Scientist: The target is an IclR family transcriptional regulator from Gammaproteobacteria, possibly a single domain of it: MSKVITSTSGGRILRVLKALKGSSLSGRSNSELAKALDESPANINRALNTLIDEGLAQKLDNGRFALSVQVLQIAVAHSNEIARAQGRIDELNQRIIAGSR

The starting binder is an antibody Fv: VH: EVQLQESGPSLVKPSQTLSLTCSVTGDSITSGDWSWIRKFPGNKLEYMGYIQDDGGTYYHPSLKSRISITRDTSKNQYYLQLNSVTTEDTATYYCASSMLSVWGAGTTVTVSS VL: DIVLTQSPATLSVTPGDSVSLSCRASQSVDIMLHWYQQKSHESPRLLIKYADTRESGIPSRFSGSGSGTDFTLSINSVETEDFGMYFCQQNMQPNDTFGGGTKLEIK

Computed backbone of the complex, before any changes:
């Protein structure tokens, strides 16, 4: 064996999470996800239930599934970190300019 | 190319435990889900259950009290154990990959005294 | 359990004929209906998945249609290697079920 060992069921959950991208208003059904990912409806349902229990997906009023707000919170936290890092870079550049006078 | 092959006894006595092995080549059993299906005389197919990459299992409710599906990842094999068999368990047993896209050759098991 | 009823039980045809095999589910399985071929002394072979999607390597003369409860497998211009048993299978529920099969035989 020459490669990293991964979790098939964990990978399935993450692929379902990614497959909900772009469908936040209308959602996707279990059957649509099953076909898109070539997975059984039972496995898709288990993955969706896990995502919902972890707060990363939600079931819409129409019975379809979409990303939850927690996914946005994770992304915004990352964006805030990048903004802080850029601010540090900008500050360093200004200090360099000031010191070169 | 993924290949599956069943092995085990062809004759089992009533009340004994039926034990079958599925040997998988061409892929690791930790990369997917693996199923057992049986075909009764008269062409009736029955889905028995599966085992996932993490060892989680699903069993048909009518078999849940008698069935066990296990694996040995170092041998790349998974197993069927069916306890307390009767003549009604006489069938051809198949192992199969996720979504039943690849099937083993099948092994016929007769339950008879 | 979801019962799948296949008809006819036996279909006798001459090579070159076109045929349709029916599978009817006792309740909706959406598109989660799959078709298998099993020839004598062979294991089942997946033909069509998700009602209408041909598995890789399956000849284009095989096609599937339907959704919900009524499904059809069509074989356009039957060839001699096509004779055998055909099964439908649903996996909409965790308790997968199969139809009773249709035997395709030479007339």
């Amino acid at each position: 064996m020459s490669k990293v060992i991964t979790s098939t069921s964990g990978g399935r959950i993450l692929r379902v999470l990614k497959a909900l991208k772009g469908s936040s208003l209308s959602g996707r059904s279990n059957s649509e996800l099953a076909k898109a990912l070539d997975e059984s409806p039972a496995n898709i349902n288990r993955a969706l239930n896990t995502l919902i229990d972890e707060g990363l997906a939600q079931k819409l009023d129409n019975g379809r599934f979409a990303l939850s707000v927690q996914v946005l919170q994770i992304a915004v936290a990352h964006s805030n970190e990048i903004a802080r890092a850029q601010g540090r870079i900008d500050e360093l550049n200004q200090r360099i300019i000031a010191g070169s006078r | 190319e993924v290949q599956l092959q069943e092995s085990g006894p062809s004759l089992v006595k009533p009340s004994q435990t039926l034990s079958l092995t599925c040997s998988v080549t061409g892929d690791s059993i930790t990369s997917g889900d693996w199923s057992w299906i049986r075909k009764f005389p008269g062409n009736k197919l029955e889905y028995m259950g599966y085992i996932q990459d993490d060892g989680g299992t699903y069993y048909h409710p009518s078999l849940k009290s008698r069935i066990s599906i296990t694996r040995d990842t170092s041998k790349n094999q998974y197993y069927l154990q069916l306890n307390s068999v009767t003549t009604e368990d006489t069938a051809t047993y198949y192992c199969a990959s996720s979504m039943l896209s690849v099937w083993g050759a099948g092994t016929t098991v007769t339950v008879s005294s | 359990d979801i019962v799948l009823t296949q008809s006819p039980a036996t279909l006798s045809v001459t090579p070159g004929d076109s045929v349709s095999l029916s599978c009817r589910a006792s309740q909706s399985v959406d598109i989660m209906l799959h078709w298998y071929q099993q020839k004598s002394h062979e294991s089942p072979r997946l033909l069509i998945k998700y009602a209408d999607t041909r598995e890789s390597g399956i000849p284009s003369r095989f096609s599937g249609s339907g959704s919900g409860t009524d499904f059809t497998l069509s074989i356009n211009s039957v060839e001699t290697e096509d004779f055998g048993m055909y099964f439908c299978q649903q996996n909409m529920q965790p308790n997968d079920t199969f139809g009773g099969g249709t035997k395709l035989e030479i007339k």

Where on the target are we looking?

Colleague: At helical residues T8, S9, R12, S31, A34, K35, P41, A42, N43 and R46, plus loop residues D38, E39 and S40. Target residues carry no prefix. H: and L: mark the binder's heavy and light chains, each numbered sequentially rather than by an antibody scheme. All structures and outcomes here are computed, so real binding may differ.

Scientist: The first mutant is L:M92->E in CDR-L3. The starting design has no reliable placement on the target, so the methionine has no known partner. What happens to binding?

Colleague: It is predicted to go down. The mutant has no reliable placement either, so contacts cannot explain why. The start remains the working design.

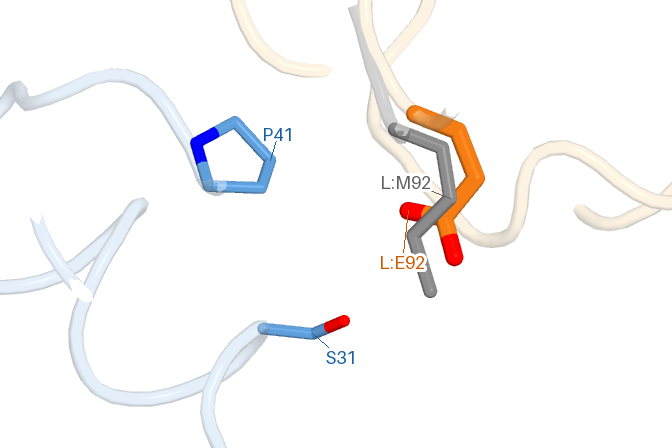
L:M92->E near target S31 and P41, with the old side chain gray, the new one orange and target residues blue. Dashes in these pictures mark polar contacts in a single prediction; the text follows the consensus of the predictions, so the two can differ.

Scientist: Next come L:Y50->F in CDR-L2 and L:Q93->T in CDR-L3, again with no earlier contacts to go on. How would you characterise their impact on the bound state?

Colleague: It is predicted to be stabilised, and both swaps enter the working design. A pose emerges with L:F50 against A34, K35 and D38, while L:T93 makes no lasting contact. A ring without a hydroxyl may suit the alanine and the lysine's hydrocarbon stem, but the swaps come together, so neither earns sole credit.

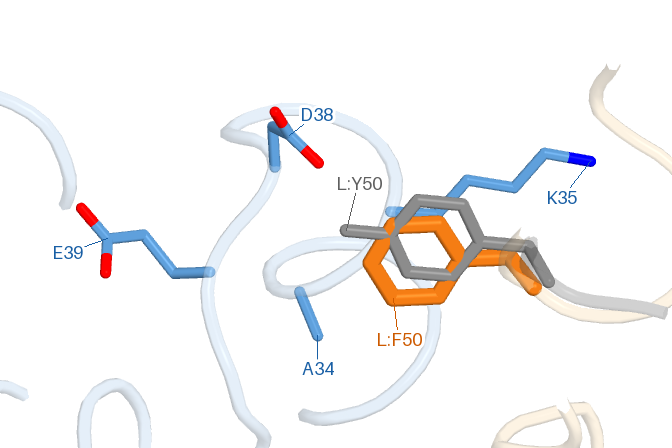
L:Y50->F beside target A34, K35, D38 and E39.

Scientist: H:D54 in CDR-H2 only grazes S9. Is H:D54->R a gain-of-affinity substitution?

Colleague: No, predicted affinity falls sharply, and the pose becomes uncertain. The swap puts a long, positive side chain near the helix bearing R12, so repulsion or crowding could be responsible. The aspartate stays.

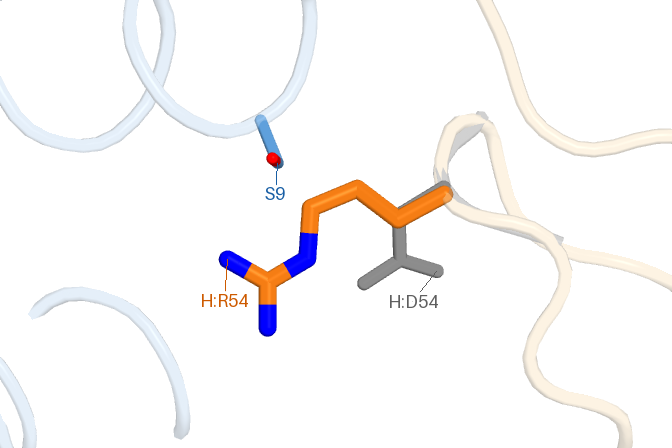
H:D54->R laid onto the earlier design's pose, beside target S9.

Scientist: H:S31 in CDR-H1 brushes T8, and L:F50 rests on A34, K35 and D38. Rate H:S31->D with L:F50->I as a modification to binding.

Colleague: Very harmful, by the prediction, and no clear pose survives. Branched isoleucine may be a poor stand-in for a flat ring, though the new charge near T8 could also hurt. Neither is kept.

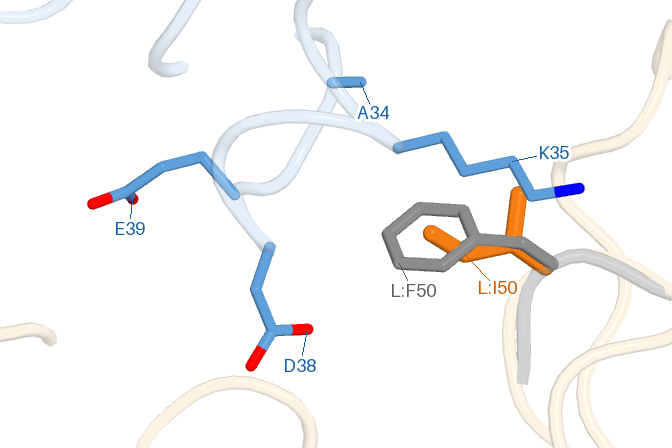
L:F50->I laid onto the earlier design's pose, beside target A34, K35, D38 and E39.

Scientist: H:I29 in CDR-H1 has no stable contact, while L:M32 in CDR-L1 lies against S31, A34 and P41. What happens with H:I29->V and L:M32->L?

Colleague: Predicted binding goes up, and both join the working design. H:V29 still has no steady partner. L:L32 keeps S31 and P41 but gives up A34, and the backbone of H:T30 loses a hydrogen bond to T8. Those losses don't explain a gain. Less flexible leucine might fit the proline more neatly, or the valine might adjust its loop.

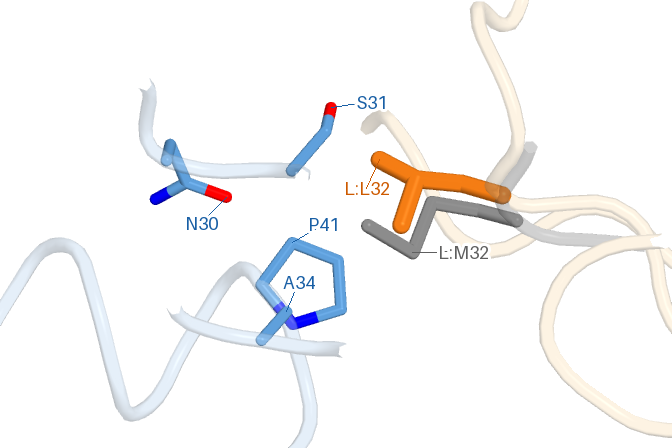
L:M32->L among target N30, S31, A34 and P41.

Scientist: H:D53 in CDR-H2 forms a salt bridge with R12, and L:F50 still covers A34, K35 and D38. How do H:D53->E and L:F50->G affect the bound state?

Colleague: It is strongly destabilised in the model, with no dependable pose, so both are dropped. Glycine removes the ring entirely and loosens the backbone. Glutamate keeps the charge but may reach too far for the bridge. Either could account for the loss.

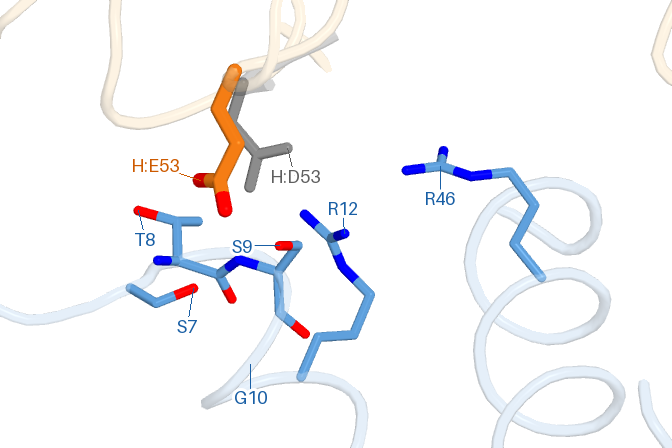
H:D53->E laid onto the earlier design's pose, near target T8, S9, R12 and R46.

Scientist: Framework residue L:K49 makes a salt bridge with D38, and L:N91 in CDR-L3 sits against P41. Does L:K49->R with L:N91->Y gain affinity?

Colleague: No, a large loss is predicted, and the placement becomes unreliable. Arginine preserves the charge with a broader tip, and tyrosine is much larger than asparagine. Crowding is plausible at either position, and the working design keeps both originals.

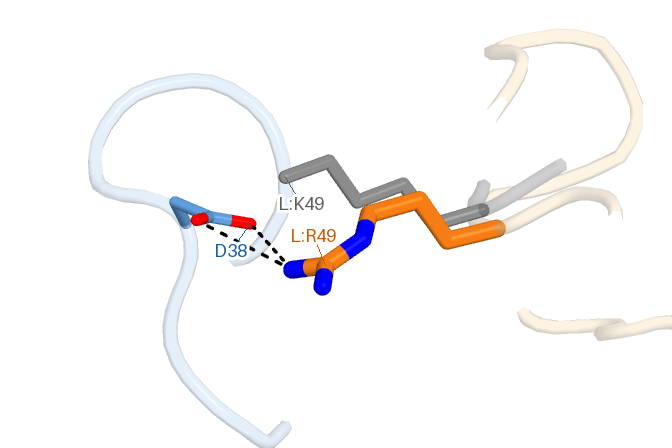
L:K49->R beside target D38.

Scientist: L:I31 in CDR-L1 leans on S31 and K35, and L:D52 in CDR-L2 pairs with the charge of K35. How do you rate L:I31->T plus L:D52->R?

Colleague: Most likely very harmful. The model no longer settles on a pose, and neither swap is kept. Both disturb partners of K35: threonine offers less nonpolar surface, and arginine replaces attraction with probable repulsion. Their shares can't be separated.

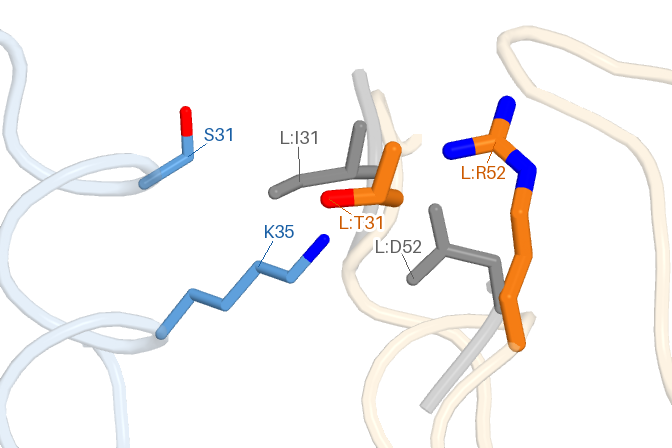
L:I31->T and L:D52->R around target S31 and K35.

Scientist: L:L32 contacts S31 and P41, and L:K49 bridges to D38. What becomes of binding with L:L32->F and L:K49->N?

Colleague: It is expected to go down, and the pose is again uncertain. Phenylalanine may be too bulky beside P41, while short, neutral asparagine cannot make the salt bridge. The working design stands.

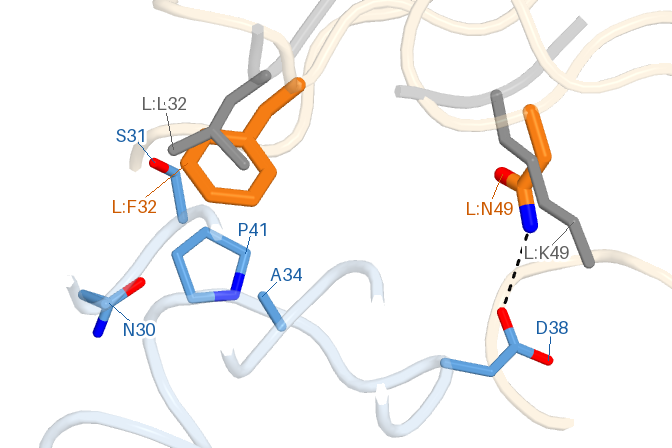
L:L32->F and L:K49->N near target S31, A34, D38 and P41.

Scientist: L:P94 in CDR-L3 has no consistent contact. How would you describe the impact of L:P94->E on the bound state?

Colleague: It is essentially unaltered in the prediction. The glutamate just reaches A42 and R46. Its charge suits the arginine, but such a light touch probably adds little. The working design keeps proline at this step.

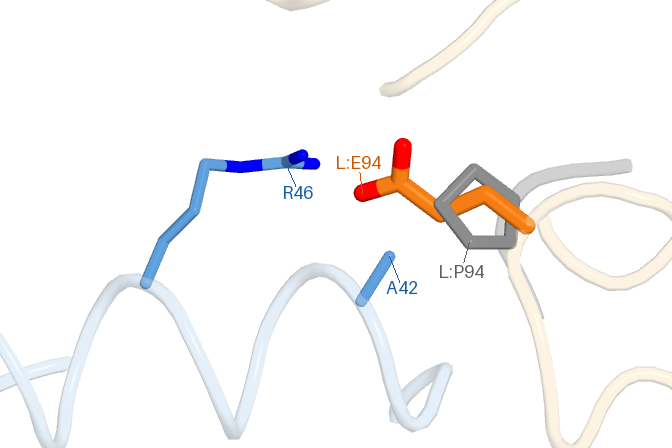
L:P94->E near target A42 and R46.

Scientist: In the current working design, L:M92 skims P41. Is L:M92->E a gain-of-affinity substitution in this setting?

Colleague: No, predicted affinity is about unchanged, and the methionine stays. The glutamate has no regular contact, suggesting that the touch on P41 matters little. The same swap looks harmful in the starting design, so its effect seems to depend on the surrounding sequence.

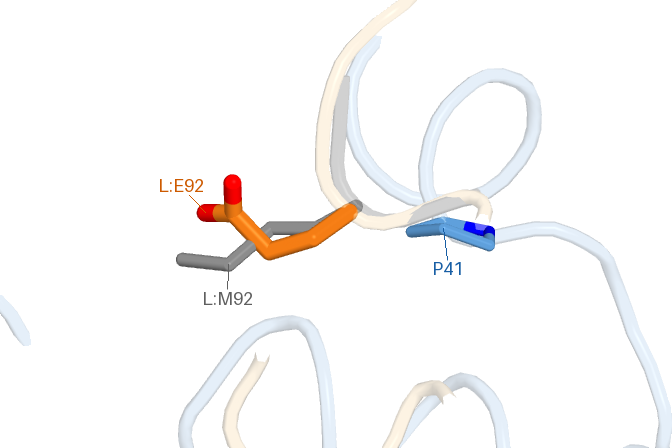
L:M92->E beside target P41.

Scientist: Neither H:D54 nor L:P94 holds a steady contact at this point. Rate H:D54->E together with L:P94->E.

Colleague: Beneficial, according to the model, and both are carried forward. H:E54 lies against S9 and hydrogen bonds to it. L:E94 has no persistent contact, and H:M99 in CDR-H3 loses its packing against E39. Since L:P94->E alone is neutral, the heavy-chain swap is the likelier source, though the two may cooperate. An extra methylene seems to bring the acid within reach of S9, without the charge reversal that arginine brings.

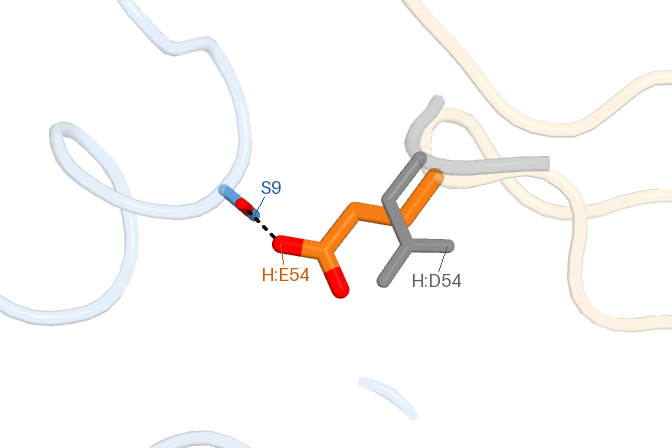
H:D54->E beside target S9.

Scientist: L:F50 remains against A34, K35 and D38. What happens to binding in the L:F50->A mutant?

Colleague: It drops steeply in the prediction, with no trustworthy pose, so phenylalanine stays. This swap stands alone, making it the clearest evidence that the ring matters. A methyl group presumably leaves the patch uncovered, which also fits the losses in the isoleucine and glycine mutants.

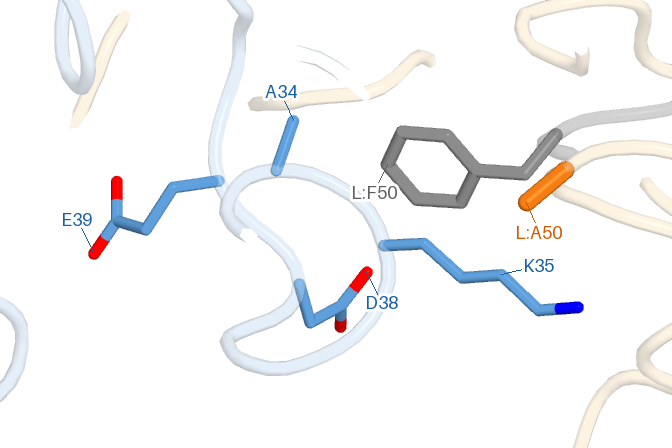
L:F50->A beside target A34, K35, D38 and E39.

Scientist: H:D33 in CDR-H1 hydrogen bonds to N43. H:D53 touches T8 and bridges to R12. What do H:D33->N and H:D53->S do to the bound state?

Colleague: They are predicted to destabilise it greatly, leaving no clear pose, and neither is kept. Both remove negative charge facing a region that carries R12 and R46. Serine cannot form the salt bridge, and asparagine replaces an acceptor with a donor. The acids appear important, although this pair doesn't show which matters more.

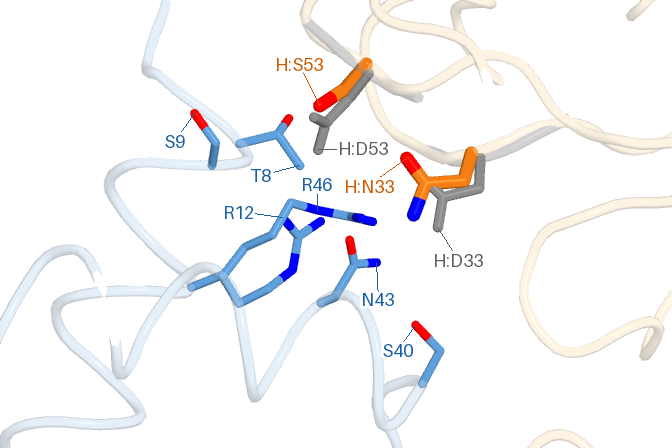
H:D33->N and H:D53->S laid onto the earlier design's pose, near target T8, R12, N43 and R46.

Scientist: L:L32 is nestled against S31 and P41. Does L:L32->Q improve affinity?

Colleague: No, it reduces the computed affinity, so leucine stays. Glutamine still contacts P41 and even hydrogen bonds to S31. That bond may not repay the cost of taking an amide out of water. Alongside the methionine and phenylalanine results, this suggests a preference for a compact, nonpolar side chain.

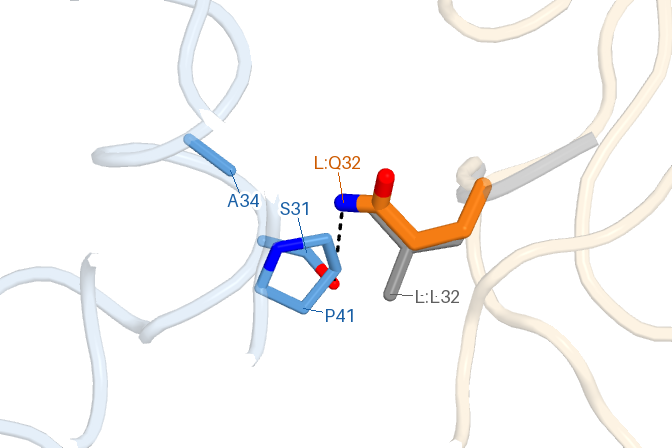
L:L32->Q among target S31, A34 and P41.

Scientist: H:Q52 in CDR-H2 lies along R46. How would you rate H:Q52->Y?

Colleague: Beneficial, as modelled, and it enters the working design. Tyrosine packs against the same arginine. Its ring probably offers a broader surface and may attract the positive charge through a cation–pi interaction.

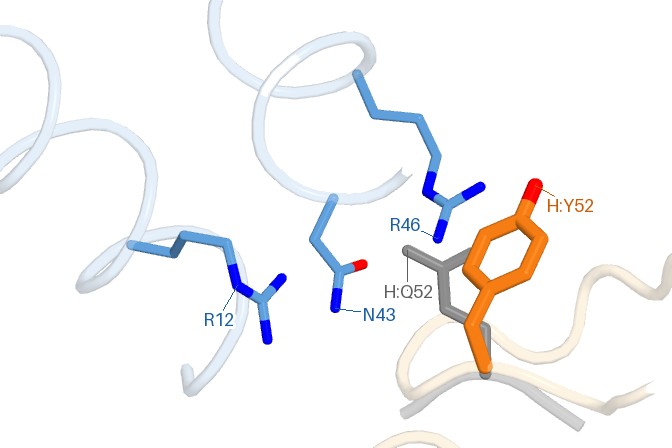
H:Q52->Y near target R12, N43 and R46.

Scientist: L:E55 in CDR-L2 has no lasting contact with the target. What happens to binding with L:E55->V?

Colleague: It is expected to stay put. Valine finds no partner either, so the position probably lies outside the interface. The glutamate is retained.

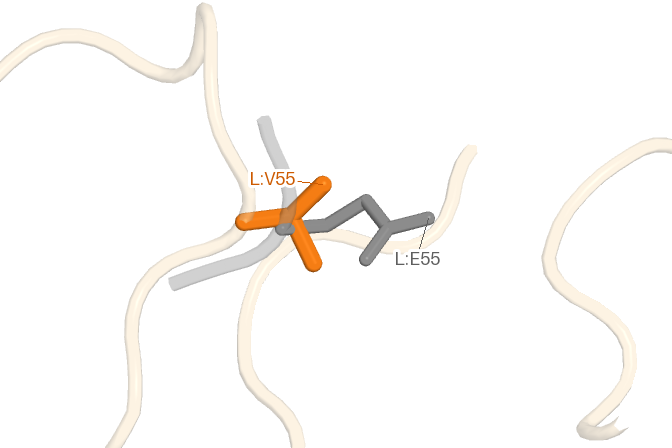
L:E55->V, with no target residue close enough to be drawn.

Scientist: Which design comes out best overall?

Colleague: The one carrying H:I29->V, H:Q52->Y, H:D54->E, L:M32->L, L:Y50->F, L:Q93->T and L:P94->E. It is predicted to bind far better than the start, with moderate confidence in its interface. Its sequence is: VH: EVQLQESGPSLVKPSQTLSLTCSVTGDSVTSGDWSWIRKFPGNKLEYMGYIYDEGGTYYHPSLKSRISITRDTSKNQYYLQLNSVTTEDTATYYCASSMLSVWGAGTTVTVSS VL: DIVLTQSPATLSVTPGDSVSLSCRASQSVDILLHWYQQKSHESPRLLIKFADTRESGIPSRFSGSGSGTDFTLSINSVETEDFGMYFCQQNMTENDTFGGGTKLEIK

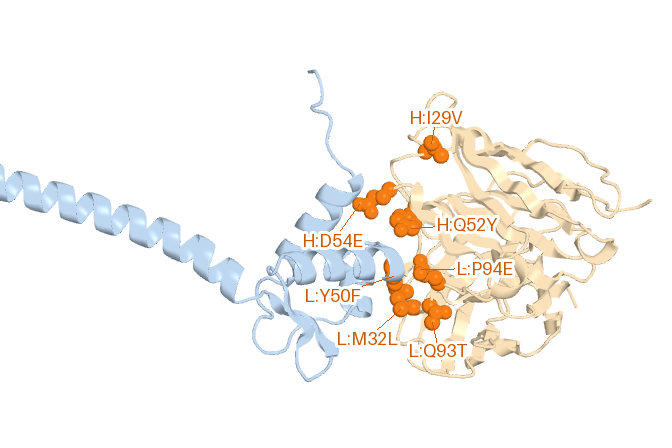
The whole final complex, with the target pale blue, the binder pale orange and side chains that differ from the start as orange spheres.

Scientist: So what does this target want from a binder?

Colleague: Around T8, S9, R12, N43 and R46, the predictions favor acids and aromatic rings. H:D53 bridges to R12 and touches T8, H:E54 hydrogen bonds to S9, and H:D33 to N43. R46 has H:Y52 against it and a hydrogen bond from H:Y50. In the final model it also forms a salt bridge with L:E94, which rests on A42, though that swap is neutral alone.

From S31 to P41, they favor close packing flanked by complementary charges. That means phenylalanine at L:50 over A34, K35 and D38, and a compact hydrophobe like L:L32 against S31 and P41. L:K49 pairs with D38, while L:D52 and L:I31 share K35. L:D30 hydrogen bonds to S31, L:N91 meets P41, and H:M99 meets S40.

The predictions argue against shrinking L:F50, putting polar glutamine at L:32 or placing arginine at H:54. Paired swaps also caution against altering the salt-bridge residues or adding bulk beside P41, though individual blame is uncertain there. L:55, and L:92 once a pose is established, look tolerant of the swaps tried but show no predicted gain.